Side-chain changes in a helical minibinder against chromophore lyase CpcS/CpeS

The starting design was a 63-residue minibinder whose two helices lay across a surface formed mainly by strands of the chromophore lyase CpcS/CpeS from Cyanophyceae.

Target sequence: MNAEAFFHQSAGRWRSQRVTHHLAFRQAEAGESAIEVRTLELTDPDVLTVCSLHGVDVAQAAGASRVTWQGTMAWDKEGEKQTGSTVMVLVPEDAAGRQGKLLREMGYMEKTPVVGEFHMDAEDALVLVTEYDSLRTEERLWFPQPGVRVRASTVGYGFGGFTMATFAVEVRDGEPQPAPGPSDSPLLSVLGW

Starting design: MSELIEDVKEKFTKQMMEIMEKFVENEDLSEEEKEEFYKMAYKIIEWLLEQFEKLLEEKEEEQ

Modelled complex:
């Protein structure tokens, strides 16, 4: 499986359960999210914008998705929820499309665009890596079966200075729906997927 | 079903233990603190697998 095929298999709606271990504070935080992954055509204005932001010719791209997420646990408090959206673009650097650059609108923990890297590992898991100002985020995603996706991620400073580890299980919850435009609700969270 | 859950458990446990080992090596923790840290890691994996099982059961019932 190459990375573009991984993105296509990710398309759809997902119910996600996760736990974040805040390693330095020795605390765990559980959460759940509704996630939508929508495949974007390379001619989509959002894809063209992300490529232009990173100085990349869209002809070099080989897959793009919009990921939208909404947390449901904060909803128990009236008016609070975690929502967000981002566009990701794959720019392969090998003939097989198994490694290259990952372009995104925004970093999860940064306010500026950050170029990431991707590769498929020997088990056909997708590994995403971003680095910004000494922080390194690594996320490994794989499909134990087509309707089940699992994720493990770390955020930290190099040399094993991890600050967070997140584990998630995701089950497909139906077909993809057209995402609405920018969220109708104020965004109060920068994390959600 | 149980084979799927066991596979995910094995993989998450391996990944969590690798993360914990690197963190513990990077900190100056007492043996008691290390034990509590590993206990929390196992509890996290167990809880997540319980949620995973519930999600799979709900999906099956909808089909």
């Amino acid at each position: 499986m190459n990375a573009e095929a991984f993105f296509h298999q990710s398309a759809g709606r997902w119910r996600s359960q996760r736990v974040t271990h805040h390693l330095a504070f020795r605390q765990a935080e559980a959460g759940e999210s509704a996630i939508e992954v929508r495949t974007l055509e390379l001619t989509d204005p959002d894809v063209l914008t992300v490529c232009s932001l990173h100085g990349v010719d869209v002809a070099q791209a080989a897959g793009a998705s919009r990921v939208t997420w909404q947390g449901t646990m904060a909803w128990d408090k009236e008016g609070e929820k975690q929502t967000g959206s981002t566009v990701m673009v794959l720019v392969p650097e090998d003939a097989a499309g198994r490694q290259g650059k990952l372009l995104r609108e925004m970093g999860y923990m940064e306010k500026t665009p950050v170029v990431g890297e991707f590769h498929m590992d020997a088990e056909d898991a997708l590994v995403l890596v971003t680095e910004y100002d000494s922080l390194r985020t690594e996320e490994r995603l794989w499909f134990p079966q087509p309707g089940v996706r699992v994720r493990a991620s770390t955020v930290g400073y190099g040399f094993g200075g991890f600050t967070m580890a997140t584990f998630a299980v995701e089950v497909r919850d139906g077909e993809p729906q057209p995402a609405p435009g920018p969220s109708d609700s104020p965004l109060l969270s920068v994390l959600g997927w | 079903m149980s084979e799927l859950i066991e596979d995910v458990k094995e993989k998450f446990t391996k990944q969590m233990m690798e993360i914990m080992e690197k963190f513990v090596e990077n900190e100056d923790l007492s043996e008691e603190e290390k034990e509590e840290f590993y206990k929390m890691a196992y509890k996290i994996i167990e809880w997540l697998l319980e949620q995973f099982e519930k999600l799979l059961e709900e999906k099956e019932e909808e089909q």

The binder's first helix ran from the target's Pro144 and Trp142, over Val150 and Phe167, to Phe162 and Leu23. The second crossed target His21, Val19, Val169 and Val171, with salt bridges near either end, from binder Glu33 to Arg26 and from binder Glu58 to Arg15. All structures and effects described here were computed by a predictive model, and real binding may differ. Each variant was made from the running best and compared with it.

The first variant, F52Y, was predicted to bind far more weakly. Binder Phe52, in the second helix, had rested against target Val148, Val169 and Val171, whereas the tyrosine variant could not be placed reliably on the target. These valine side chains offer no hydrogen-bond partner, so the added hydroxyl was probably costly to bury.

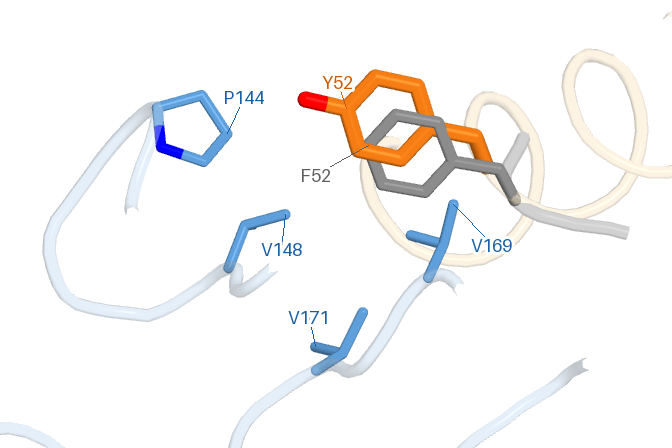
F52Y beside target Val148, Val169 and Val171, with the old side chain in gray, the new one in orange and target residues in blue. The close-ups each come from a single predicted structure, whose polar contacts are dashed; some don't hold up in repeat predictions, and the text doesn't count them.

K59Y was expected to enhance affinity and became the running best. Near the end of the second helix, lysine had touched target Val171 and hydrogen-bonded to the backbone of Arg172. Tyrosine lay against both residues, its broad ring plausibly covering this edge of the site better than a flexible chain. Elsewhere, binder Phe12 gained contact with target Arg151, and binder Ile45 with target Phe167.

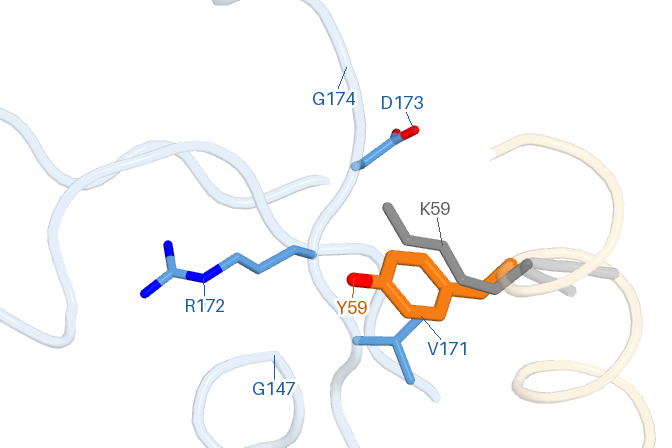
K59Y with target Gly147, Val171, Arg172 and Asp173.

With F12H, the design was predicted to bind much more weakly. Phe12, in the binder's first helix, had sat among target Trp142, Val150, Arg151, Phe167 and Val169. Histidine left no dependable model of the complex, suggesting that a smaller, polar ring was a poor substitute in this largely hydrophobic setting.

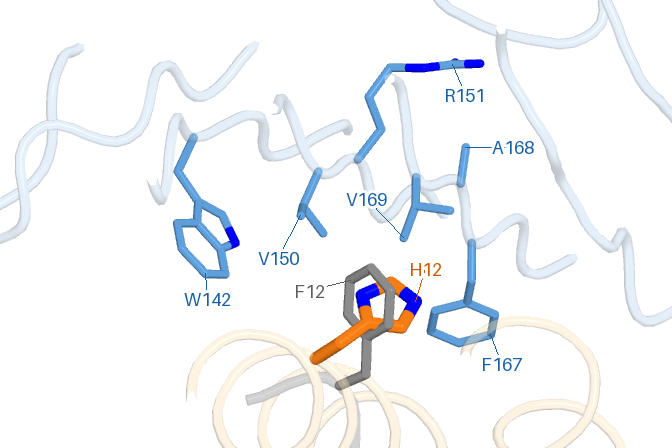
F12H among target Trp142, Val150, Phe167 and Val169.

The E18Y variant was predicted to bind more tightly and was carried forward. Glutamate at this first-helix position had made no lasting contact with the target, but tyrosine reached target Phe162. The gain probably came from bringing an aromatic surface against a nonpolar ring that glutamate was ill suited to cover.

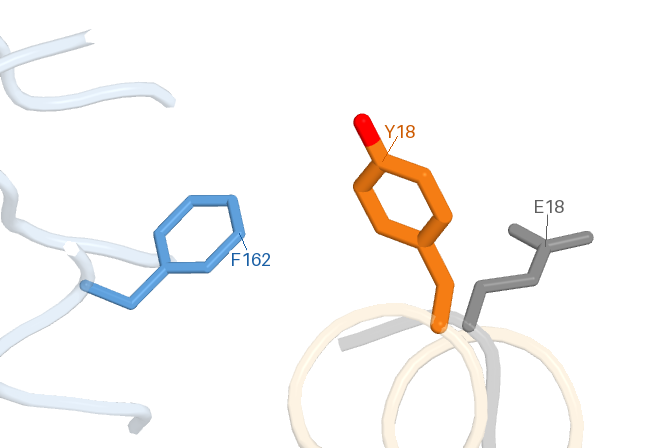
E18Y next to target Phe162.

N26R was expected to reduce affinity sharply. At the end of the binder's first helix, Asn26 had hydrogen-bonded to the backbone of target Gly160. Arginine bonded to the backbone of Phe159 instead and lay along Gly160 and Gly161. These contacts did not account for so large a loss.

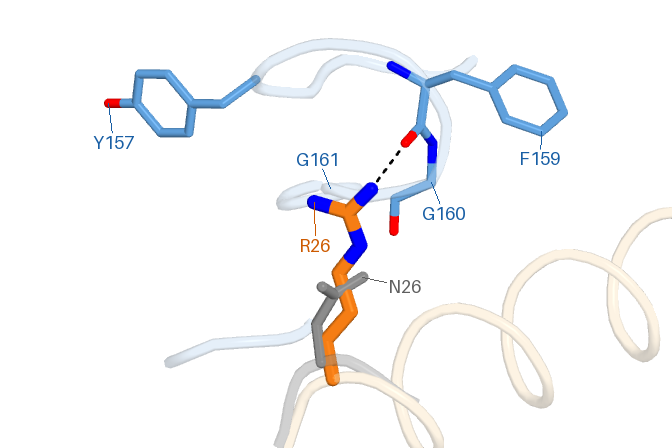
N26R near target Phe159, Gly160 and Gly161.

L55M left predicted affinity essentially unchanged and was not retained. Leucine, in the second helix, had touched target Arg15 and Val171, and the longer methionine also reached Gln17 and Val169. Either hydrophobic side chain appeared to fit, and the wider reach brought no evident benefit.

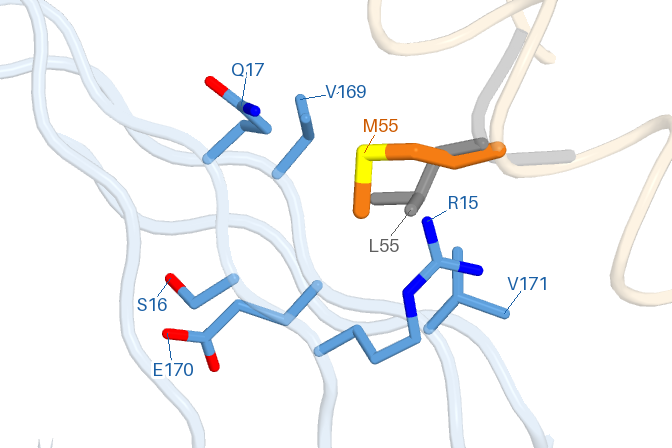
L55M with target Arg15, Gln17, Val169 and Val171.

The variant combining L4E and M40I was predicted to bind far more weakly. Binder Leu4, early in the first helix, had met target Pro144 and Gln145, while binder Met40, in the second, had met His21 and Ala28. After the changes, the binder's position was uncertain. Either a charge at a nonpolar contact or the shorter, branched isoleucine could have been responsible.

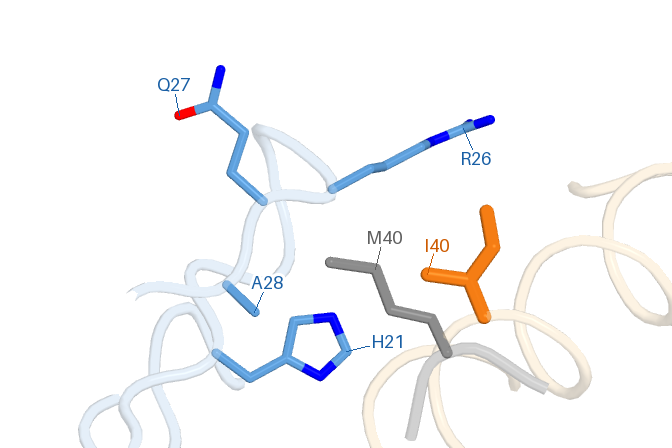
M40I, overlaid on the earlier design's pose, near target His21, Arg26 and Ala28.

Y59D was expected to reduce affinity greatly. The binder's tyrosine had by then covered target Gly147, Val171 and Arg172, but aspartate only grazed Arg172. Although binder Phe52 gained contact with Val171, binder Phe12 lost Trp142, Arg151 and Ala152. A short, charged side chain apparently could not replace the ring, and its effects seemed to spread to the other helix.

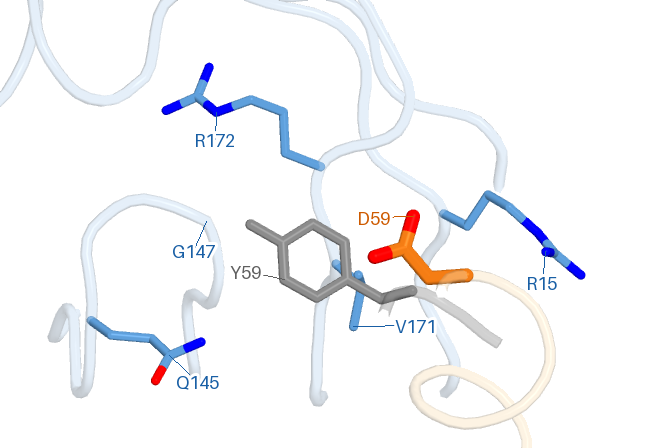
Y59D with target Gly147, Val171 and Arg172.

Together, L29H and I44F gave a design predicted to bind much more weakly. Leu29, in the binder's connecting loop, had only brushed target Arg26, and histidine made no persistent contact. In the second helix, Phe44 met the same target residues as isoleucine had: Val19, His21 and Ala28. However, binder Phe12 lost Arg151 and Ala152, and binder Met20 lost His21. The bulkier ring may have shifted the helices, although the loop change could also have contributed.

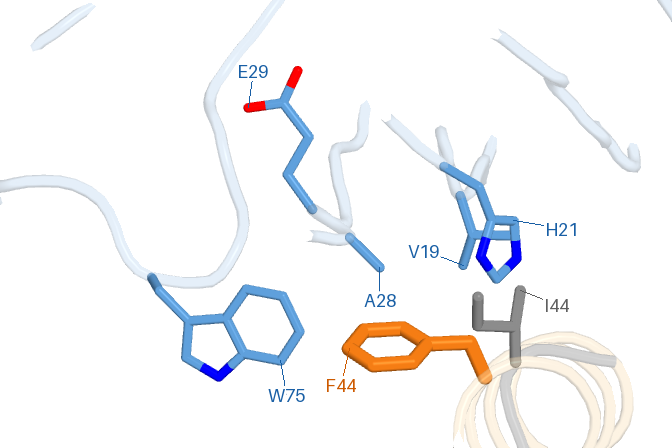
I44F beside target Val19, His21 and Ala28.

For E58Y, a large reduction in affinity was expected. Glu58, in the binder's second helix, had formed a salt bridge with target Arg15, and with tyrosine the model found no convincing bound arrangement. Removing the arginine's negatively charged partner was the likely cause.

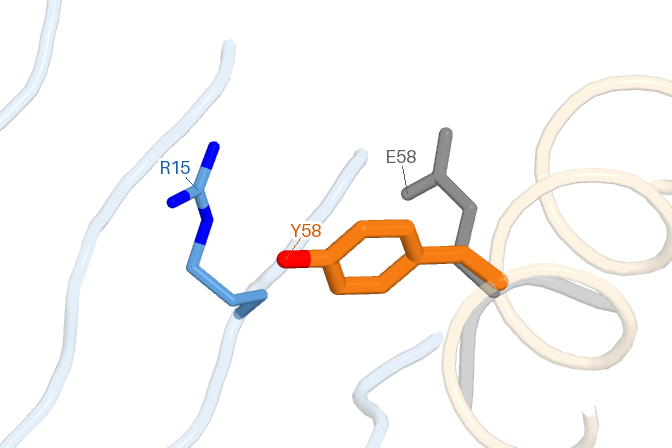
E58Y near target Arg15.

The pair I19V and L55M was predicted to bind more tightly and became the running best. In the first helix, Ile19 had touched target Thr154, Phe162 and Ala165, of which valine kept only Phe162. Binder Met55 exchanged leucine's contact with target Arg15 for Gln17 and Val169, while keeping Val171. Elsewhere, binder Met20, Met40 and Tyr59 lost target Leu23, Ala28 and Arg172, respectively. Since L55M alone had been neutral, the benefit presumably came from the smaller valine or from the combination, but the contacts did not show why.

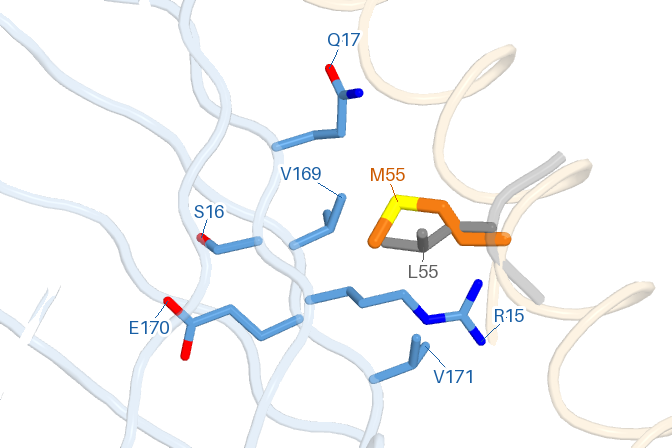
L55M with target Arg15, Gln17, Val169 and Val171.

Combining F12M with E62D was expected to reduce affinity substantially. Of the broad target patch around binder Phe12, methionine retained only Val150 and Val169. At the end of the second helix, Glu62 had formed a salt bridge with target Arg15 despite lying near the like-charged Asp173, and the shorter aspartate made no stable contact. Binder Tyr18, Phe23 and Ile45 also lost target Phe162, Ala24 and Phe167, respectively, while binder Phe52 gained Val171. The result agreed with a need for phenylalanine at position 12, but the two changes could not be separated.

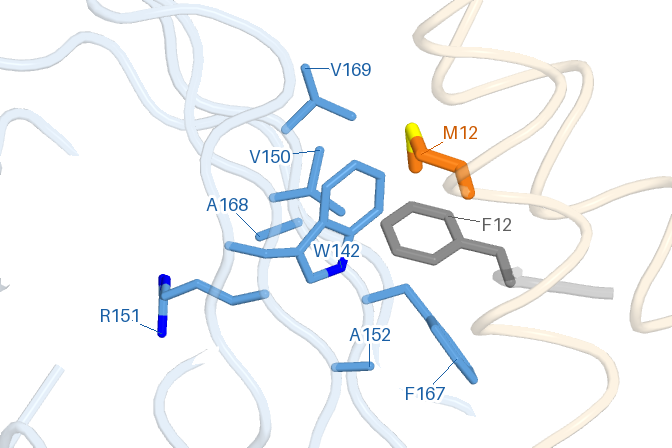
F12M among target Trp142, Val150, Phe167 and Val169.

Made on the updated running best, E58Y was again predicted to bind far more weakly. The salt bridge to target Arg15 disappeared, and tyrosine found no regular partner. Binder Leu4, Met20 and Ile45 also lost target Gln145, His21 and Phe167, respectively, suggesting that the charge pair helped to seat the whole binder.

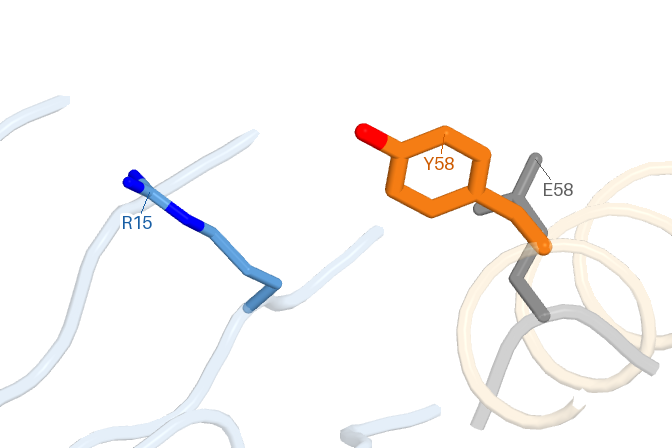
E58Y and target Arg15.

N26R was also repeated, this time with no appreciable change in predicted affinity, and was set aside. Arginine again traded the backbone hydrogen bond at target Gly160 for one at Phe159. It touched Gly161, while binder Met16 gained target His21. The similar local contacts left the contrast with the earlier result unexplained, and arginine had offered no advantage in either design.

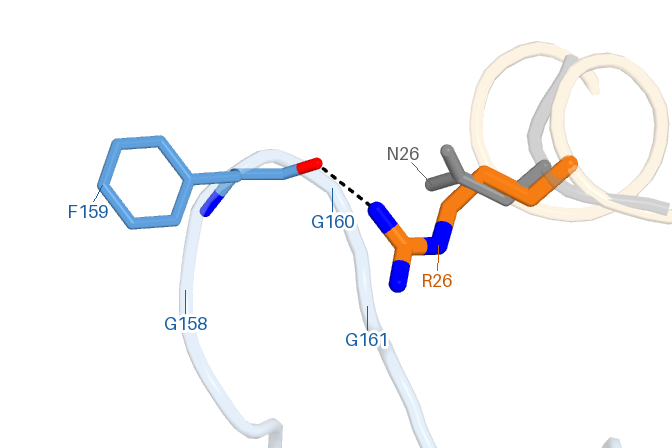
N26R with target Phe159, Gly160 and Gly161.

The K22E variant was predicted to bind about as tightly as the running best and was not adopted. Lysine, in the first helix, had lain against target Phe162, and glutamate kept that contact while adding Gly160. Tolerance of the reversed charge suggested that the contact relied on the hydrocarbon portion of either side chain.

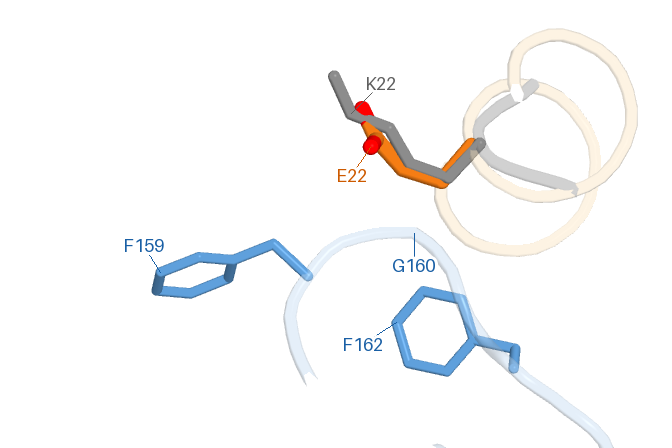
K22E beside target Gly160 and Phe162.

M16L with E62R was expected to leave affinity much the same, and neither change was kept. In the first helix, Leu16 preserved methionine's contact with target Phe167 and added His21, which binder Met20 and Met40 both lost. Binder Arg62 gave up the salt bridge to target Arg15 and the unfavorable proximity of like charges at Asp173, forming a hydrogen bond to the backbone of Arg172. Gains and losses may have balanced.

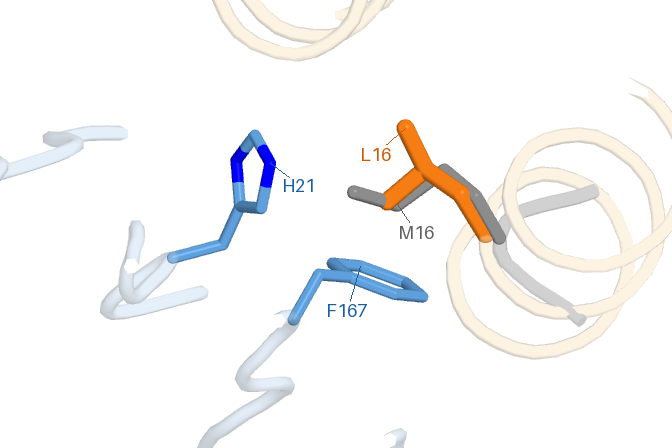
M16L next to target His21 and Phe167.

The best design overall carried E18Y, I19V, L55M and K59Y. It was predicted to bind far more tightly than the starting design, and its interface was modelled with confidence.

Final design: MSELIEDVKEKFTKQMMYVMEKFVENEDLSEEEKEEFYKMAYKIIEWLLEQFEKMLEEYEEEQ

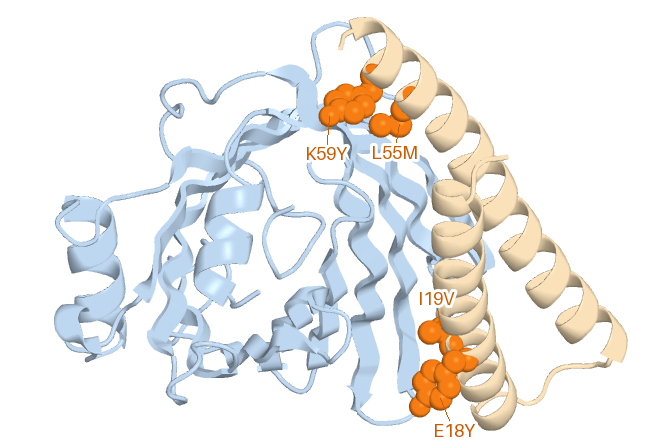
The final complex, with the target in pale blue, the binder in pale orange and side chains differing from the start as orange spheres.

Taken together, the predictions favored a hydrophobic center, with binder Phe12 among target Trp142, Val150, Phe167 and Val169, and binder Phe52 against Val148 and Val169. Aliphatic residues at binder positions 44 and 48 covered target Val19. Toward the edges, the predictions favored tyrosine at binder position 18 against target Phe162, tyrosine at 59 over Gly147 and Val171, and glutamate at 58 paired with Arg15. Valine at 19 was favored in the company of methionine at 55, while position 22 accepted either charge and position 55 either leucine or methionine.

The clearest changes to avoid were polar rings at binder positions 12 and 52, aspartate at 59 and loss of the acid at 58. Arginine at 26 was neutral at best, and the paired changes called for caution, without assigning individual blame, at positions 4 and 40, 29 and 44, and 12 and 62. Above all, the predictions favored keeping the central contacts nonpolar, extending aromatic coverage at the margins and preserving the salt bridge from binder Glu58 to target Arg15.